Researcher: The target is a plasmid stabilization protein from Sphingomonadaceae. Its site spans a helix, several strands and neighbouring loops, and the binder is a nanobody.

Target: MRSLRISARAQAQLRKISAYIARESGHRGLADAFRRRLVQKGRRLASFPGTLGTARTDLGPDIRSTPVANYILIFRYTADTVDVLAVLHASCDTIAHFEAG

Starting nanobody: QVQLVETGGGLVQAGGSLRLSCAASGRSISDYNMAWFRQAPGTEREFVALISLLDYIQYADSVKGRFVISRDNDKNMAYLQMNSLKSEDTAIYYCGAVLLPGRTGTVTESEFAYWGQGTQVTVSS

Modeller: Numbering is sequential along each chain, and every change is in the nanobody. All structures and binding effects are computed estimates, untested by experiment.

Researcher: With leucine 53 to phenylalanine and glycine 102 to histidine, is binding tightened or loosened?

Modeller: Tightened, by prediction, so this becomes the parent. In CDR2, Phe53 keeps the backbone hydrogen bond and packing with the target's Arg9, and also reaches Leu59, Ile74, Ala86 and Leu88. In CDR3, His102 loses glycine's backbone bond to target Arg56. The ring plausibly helps by covering a hydrophobic patch, though the changes come together.

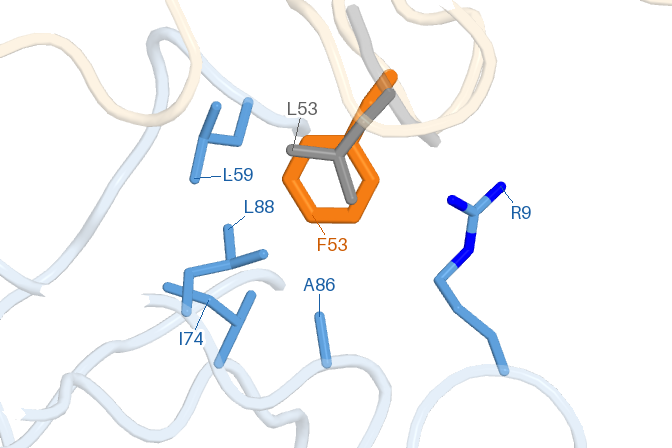
Leucine 53 to phenylalanine near Arg9, Leu59 and Leu88, with the old side chain gray, the new orange and target residues blue. In every panel, a dashed line is a polar contact in that particular model; the text follows the consensus of the predictions, so the two can differ.

Researcher: Would tyrosine 114 to arginine raise or lower binding?

Modeller: Lower it, most likely. This CDR3 tyrosine has no steady target contact in the parent. Arginine bonds to the target's Glu99 backbone, but the pose shifts, which may cost more than the bond earns.

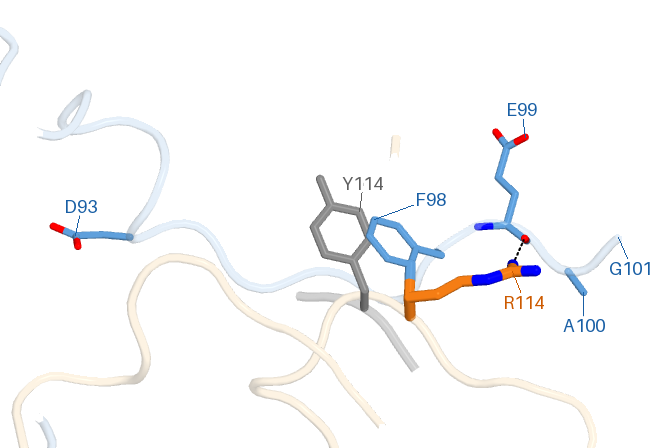
Tyrosine 114 to arginine near target Asp93 and Glu99.

Researcher: Does phenylalanine 53 to tyrosine, with leucine 54 to alanine, gain affinity?

Modeller: No, predicted affinity falls sharply, and the mutant has no reliable docking position. Tyrosine brings a hydroxyl to the hydrophobic patch, while alanine removes most of the side chain that rests on target Ile63 and Leu85. Either could be responsible.

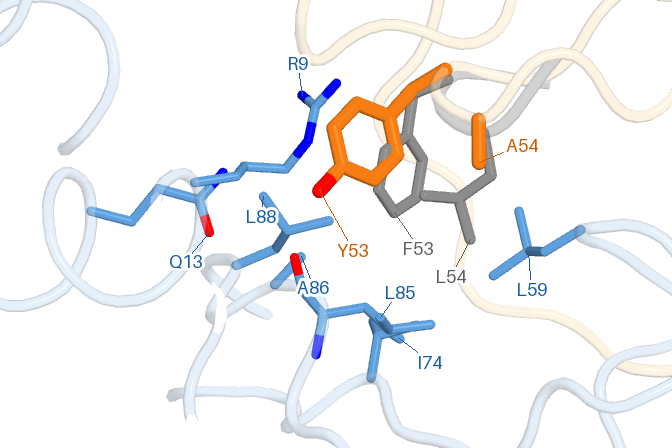
Phenylalanine 53 to tyrosine and leucine 54 to alanine, laid onto the parent's pose near target Leu59, Ile74 and Leu85.

Researcher: How would leucine 99 to methionine and proline 101 to phenylalanine change the interaction?

Modeller: They are predicted to strengthen it, and both carry forward. In CDR3, Leu99 only grazes the target, whereas flexible methionine settles against its Leu88 and Cys92. Phe101 keeps the backbone bond to target Arg56 and adds packing on Asp58. Both may improve the fit.

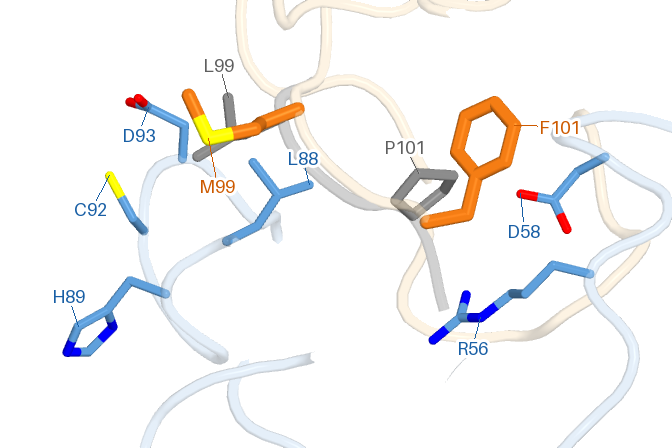
Leucine 99 to methionine and proline 101 to phenylalanine near target Arg56, Asp58, Leu88 and Cys92.

Researcher: Would you expect phenylalanine 53 to leucine and phenylalanine 101 to leucine to loosen the hold?

Modeller: Yes, the modelled hold loosens. Leu101 keeps the same partners, but Leu53 no longer packs on target Arg9, Ile74, Ala86 or Leu88. The pose shifts, with binder Arg103 meeting target Thr54 and binder Thr104 leaving Arg56. Lost coverage at 53 is a plausible cause.

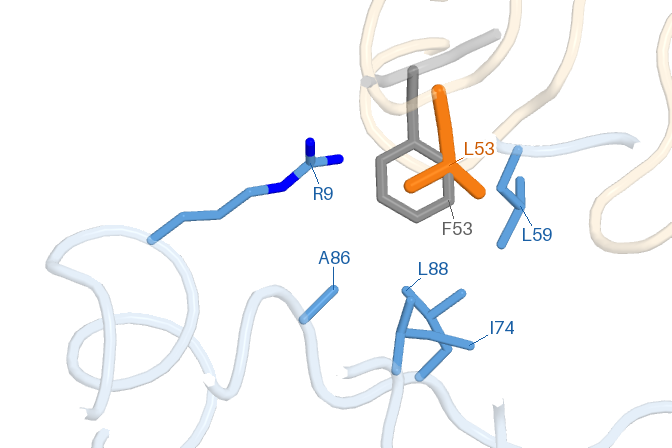
Phenylalanine 53 to leucine near target Arg9, Ile74, Ala86 and Leu88.

Researcher: Is binding better after aspartate 31 to histidine and asparagine 33 to methionine, or not?

Modeller: It's predicted to be worse. In CDR1, Asp31 forms a salt bridge with target Arg9 and a hydrogen bond to Gln13. Histidine hydrogen-bonds to Arg9 and leans on Gln13, but lacks the negative charge. Met33 gains packing on target Asp58 and Leu59, apparently too little to compensate, and binder Phe53 loses some packing.

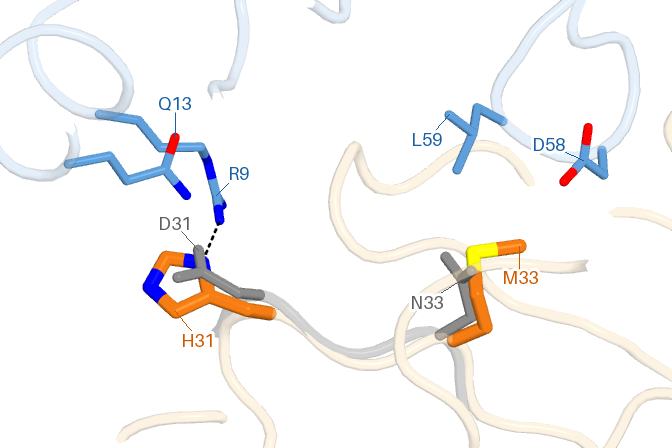
Aspartate 31 to histidine and asparagine 33 to methionine near target Arg9, Gln13, Asp58 and Leu59.

Researcher: Does leucine 54 to tyrosine tighten or loosen binding?

Modeller: It loosens predicted binding greatly, leaving no dependable pose. Leucine's spot against target Ile63 and Leu85 probably cannot accommodate a larger ring with a polar tip.

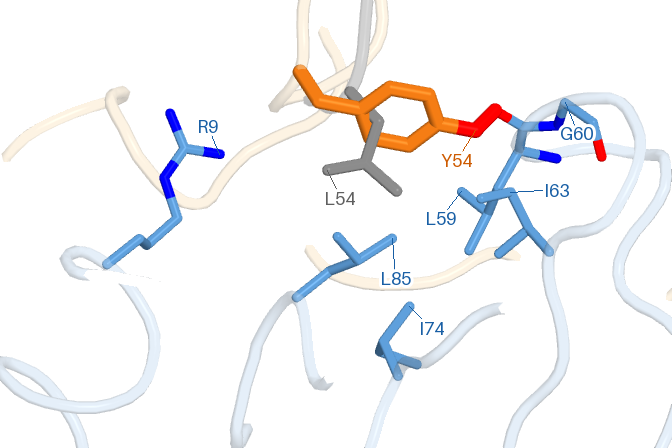
Leucine 54 to tyrosine near target Ile63, Ile74 and Leu85.

Researcher: Would phenylalanine 101 to tyrosine and serine 110 to tyrosine raise or lower binding?

Modeller: Lower it, most likely by a lot. Tyr101 keeps the backbone bond to target Arg56 but leaves Asp58, and CDR3 position 110 makes no steady contact either way. Binder Leu100 and Thr104 also lose packing, suggesting a disturbed loop.

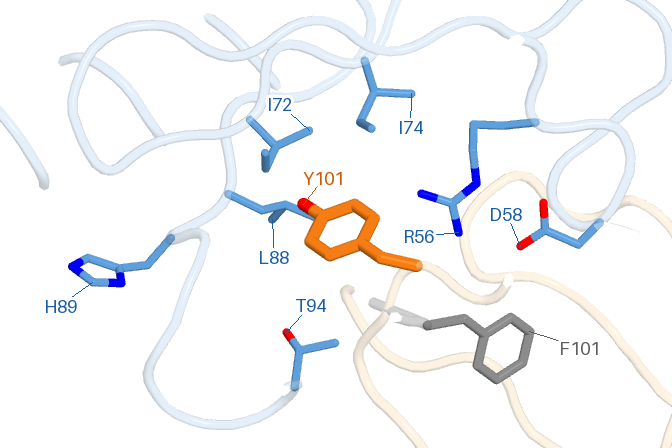
Phenylalanine 101 to tyrosine near target Arg56, Asp58 and Ile72.

Researcher: Is threonine 104 to proline a gain-of-affinity change?

Modeller: Yes, computed affinity improves, making this the parent. Threonine packs on target Arg56, and proline keeps that while adding Thr54. Its ring may also steady CDR3 in a shape that fits.

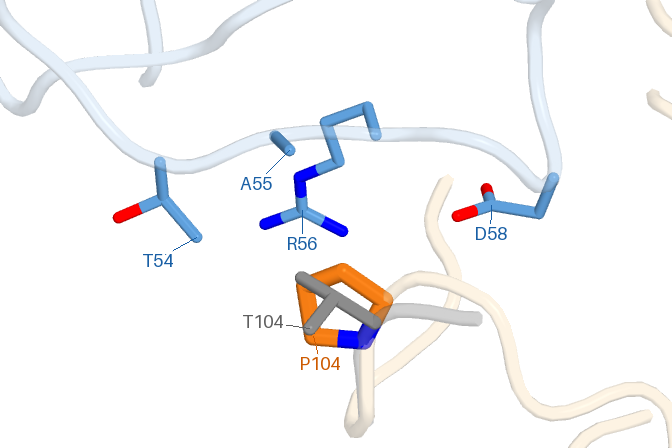
Threonine 104 to proline near target Thr54 and Arg56.

Researcher: What would methionine 99 to leucine and phenylalanine 101 to leucine do to the interaction?

Modeller: They are expected to weaken it. In this parent, Met99 packs on target Cys92 and Asp93 and bonds to Asp93 through its backbone, while branched leucine only brushes the surface. Leu101 keeps its partners, but binder Ser52, Pro104 and Gly105 lose contacts, so the effect seems to spread.

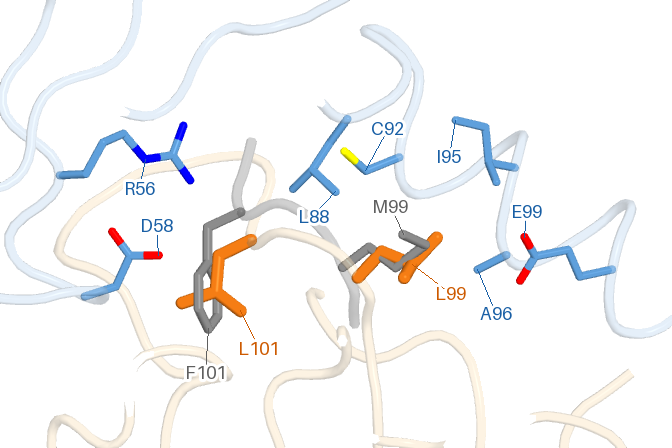
Methionine 99 to leucine and phenylalanine 101 to leucine near target Arg56, Asp58 and Cys92.

Researcher: Would tyrosine 56 to serine and proline 104 to arginine loosen the hold?

Modeller: Yes, severely, in the prediction. In CDR2, Tyr56 lies across the target's Leu59, Gly60 and Pro61, which little serine scarcely reaches. Arg104 retains proline's partners but not its rigidity. Both losses could matter.

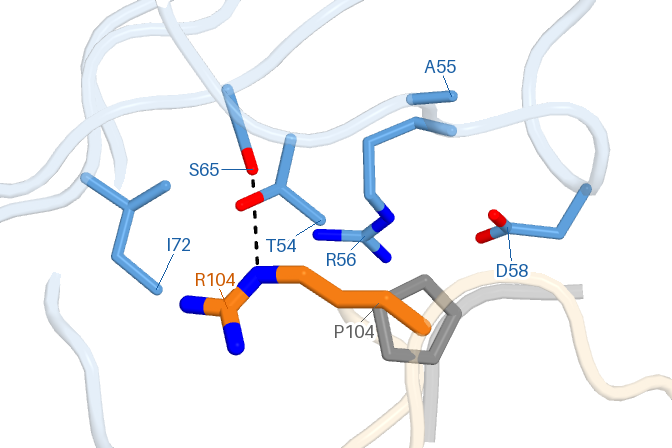
Proline 104 to arginine near target Thr54 and Arg56.

Researcher: Is binding better after asparagine 33 to phenylalanine and methionine 99 to arginine?

Modeller: No, it's modelled as worse. Phe33 gains packing on target Asp58 and Leu59, but CDR2 loses its bond to Leu59 and packing on Ala86 and Ile63, despite some gains elsewhere. Arg99 only skims target His89 and Asp93, so a nearby opposite charge seems no substitute for methionine's fit.

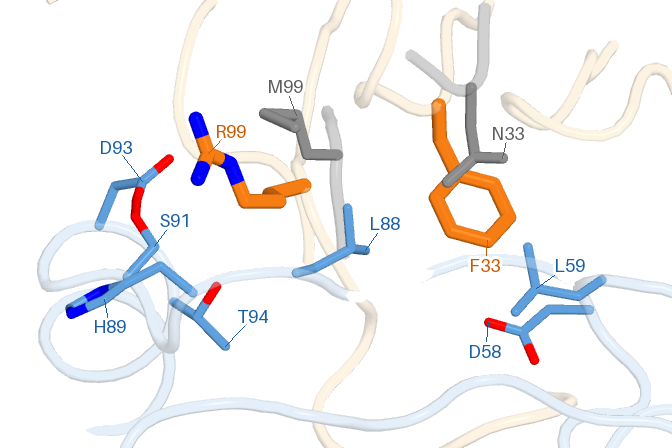
Methionine 99 to arginine and asparagine 33 to phenylalanine near target Asp58, Leu59 and Asp93.

Researcher: With serine 52 to isoleucine and serine 110 to aspartate, is binding tightened or loosened?

Modeller: Much loosened, by prediction, with no trustworthy pose. In CDR2, Ser52 hydrogen-bonds to the target's Leu59 backbone, which the bulkier isoleucine side chain cannot do. Ser110 has no steady contact, though an indirect effect there remains possible.

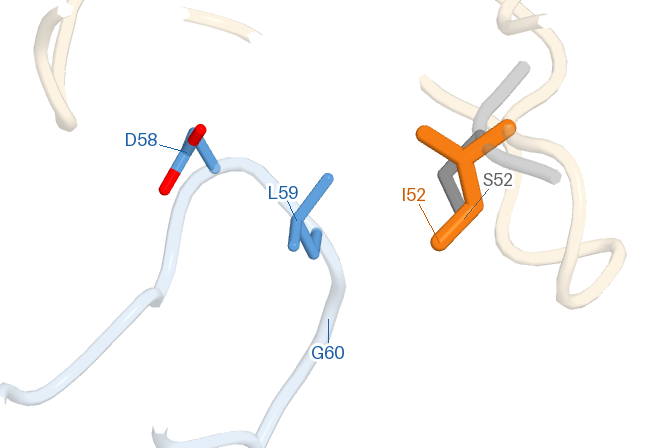
Serine 52 to isoleucine near target Asp58, Leu59 and Gly60.

Researcher: Would phenylalanine 53 to leucine and valine 98 to proline raise or lower binding?

Modeller: They would likely lower it substantially. Leu53 gives up packing on target Arg9 and Ala86, and Pro98 loses valine's contact with Asp93. Binder Asp31 loses its salt bridge and Phe101 its backbone bond. Proline here may distort the base of CDR3.

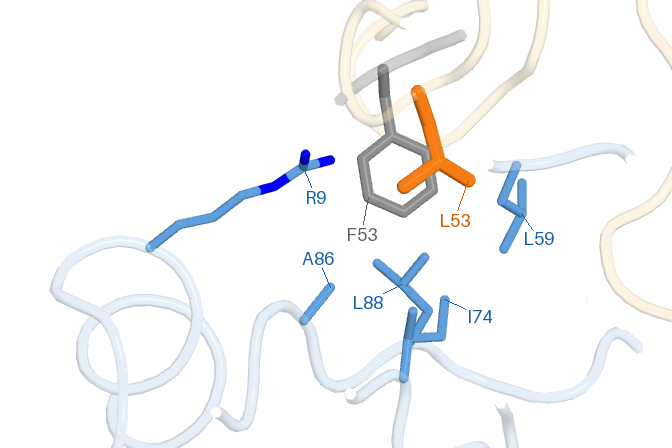
Phenylalanine 53 to leucine near target Arg9, Leu59, Ala86 and Leu88.

Researcher: Does phenylalanine 53 to tryptophan, with leucine 54 to phenylalanine, gain affinity?

Modeller: No, predicted affinity drops steeply. Trp53 keeps the same packing partners but loses the backbone bond to target Arg9, and binder Pro104 leaves Thr54. Phe54 actually adds target Leu59 and Ile74. The larger rings may crowd the site, though the contacts don't explain so big a drop.

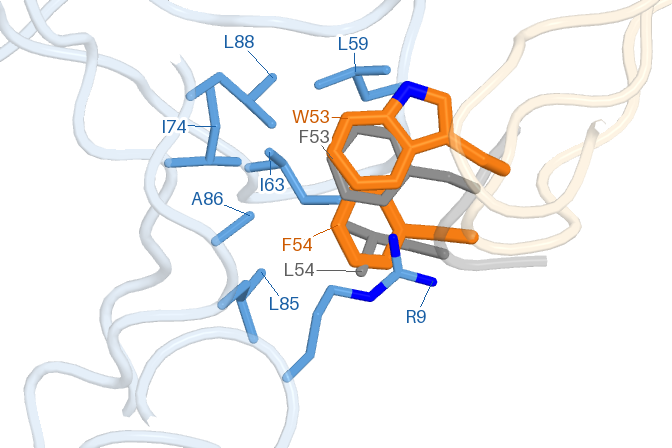
Phenylalanine 53 to tryptophan and leucine 54 to phenylalanine near target Arg9, Ile63, Ile74 and Leu85.

Researcher: How would tyrosine 56 to methionine and glutamine 58 to asparagine change the interaction?

Modeller: They are predicted to weaken it greatly. Met56 trades target Pro61 for Asp58, and the shorter Asn58 in CDR2 loses glutamine's faint touch on the target. A flat ring may suit this target loop better than a flexible chain.

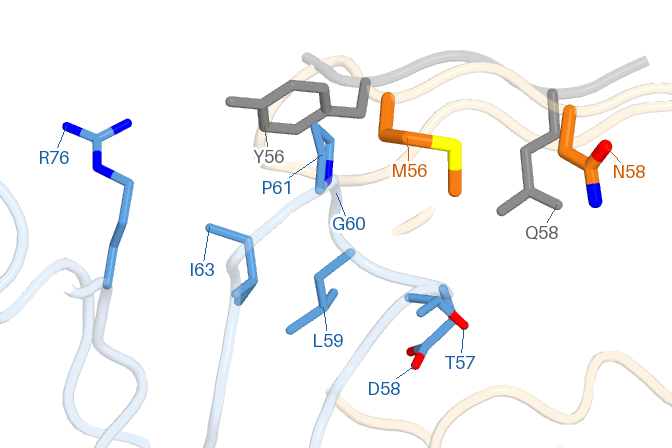
Tyrosine 56 to methionine and glutamine 58 to asparagine near target Asp58, Leu59, Gly60 and Pro61.

Researcher: Would you expect tyrosine 56 to valine and leucine 100 to isoleucine to loosen the hold?

Modeller: Yes, the computed hold is far looser. Val56 also misses target Pro61. In CDR3, Ile100 stays on target Ile72 and adds Arg56, but loses the backbone bond to Asp93, perhaps because it branches closer to the backbone.

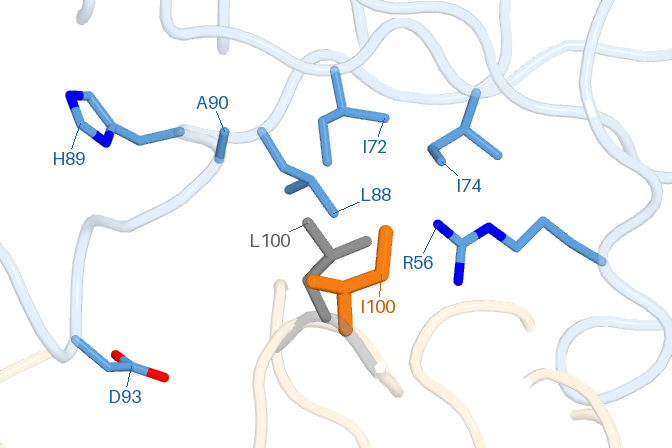
Leucine 100 to isoleucine near target Arg56, Ile72 and Asp93.

Researcher: Is binding better after phenylalanine 101 to glycine and proline 104 to alanine, or not?

Modeller: It's expected to be worse. Gly101 keeps the backbone bond to target Arg56 but loses Asp58, and Ala104 leaves Thr54 and Arg56. The pose shifts, and new links from binder Arg27 and Tyr32 to target Asp93 apparently don't make up for the lost packing.

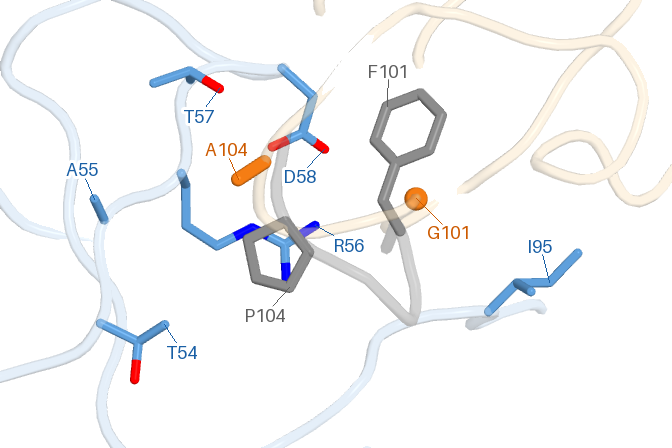
Phenylalanine 101 to glycine and proline 104 to alanine near target Thr54, Arg56 and Asp58.

Researcher: Which design comes out best?

Modeller: The parent carrying Phe53, Met99, Phe101, His102 and Pro104. It is predicted to bind far better than the start, with a confidently modelled interface.

Its sequence: QVQLVETGGGLVQAGGSLRLSCAASGRSISDYNMAWFRQAPGTEREFVALISFLDYIQYADSVKGRFVISRDNDKNMAYLQMNSLKSEDTAIYYCGAVMLFHRPGTVTESEFAYWGQGTQVTVSS

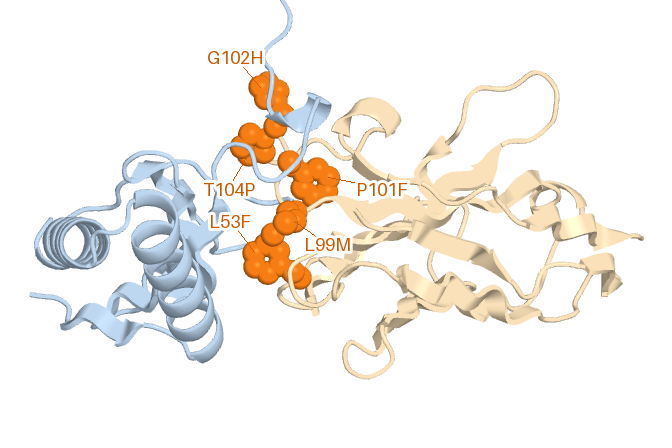
The final complex, with the target pale blue, the binder pale orange and side chains that differ from the start as orange spheres.

Researcher: So what does this target want from a binder?

Modeller: The predictions favor a close hydrophobic fit in CDR2: phenylalanine at 53 over the target's Leu59, Ala86 and Leu88, leucine at 54 against Ile63 and Leu85, and tyrosine at 56 reaching Pro61. Polar anchors flank these, with binder Asp31 pairing with target Arg9 and binder Ser52 bonding to the Leu59 backbone.

In CDR3, they favor Val98, Met99 and Leu100 beside target Asp93, with Phe101 and rigid Pro104 against the target loop from Thr54 to Asp58. They disfavor aromatic rings at 54, smaller side chains at 56, arginine at 99 or 114, and extra packing that comes at the cost of backbone hydrogen bonds. Most changes come in pairs, so the clearest single lessons are to keep Leu54 and Tyr114 and to place proline at 104.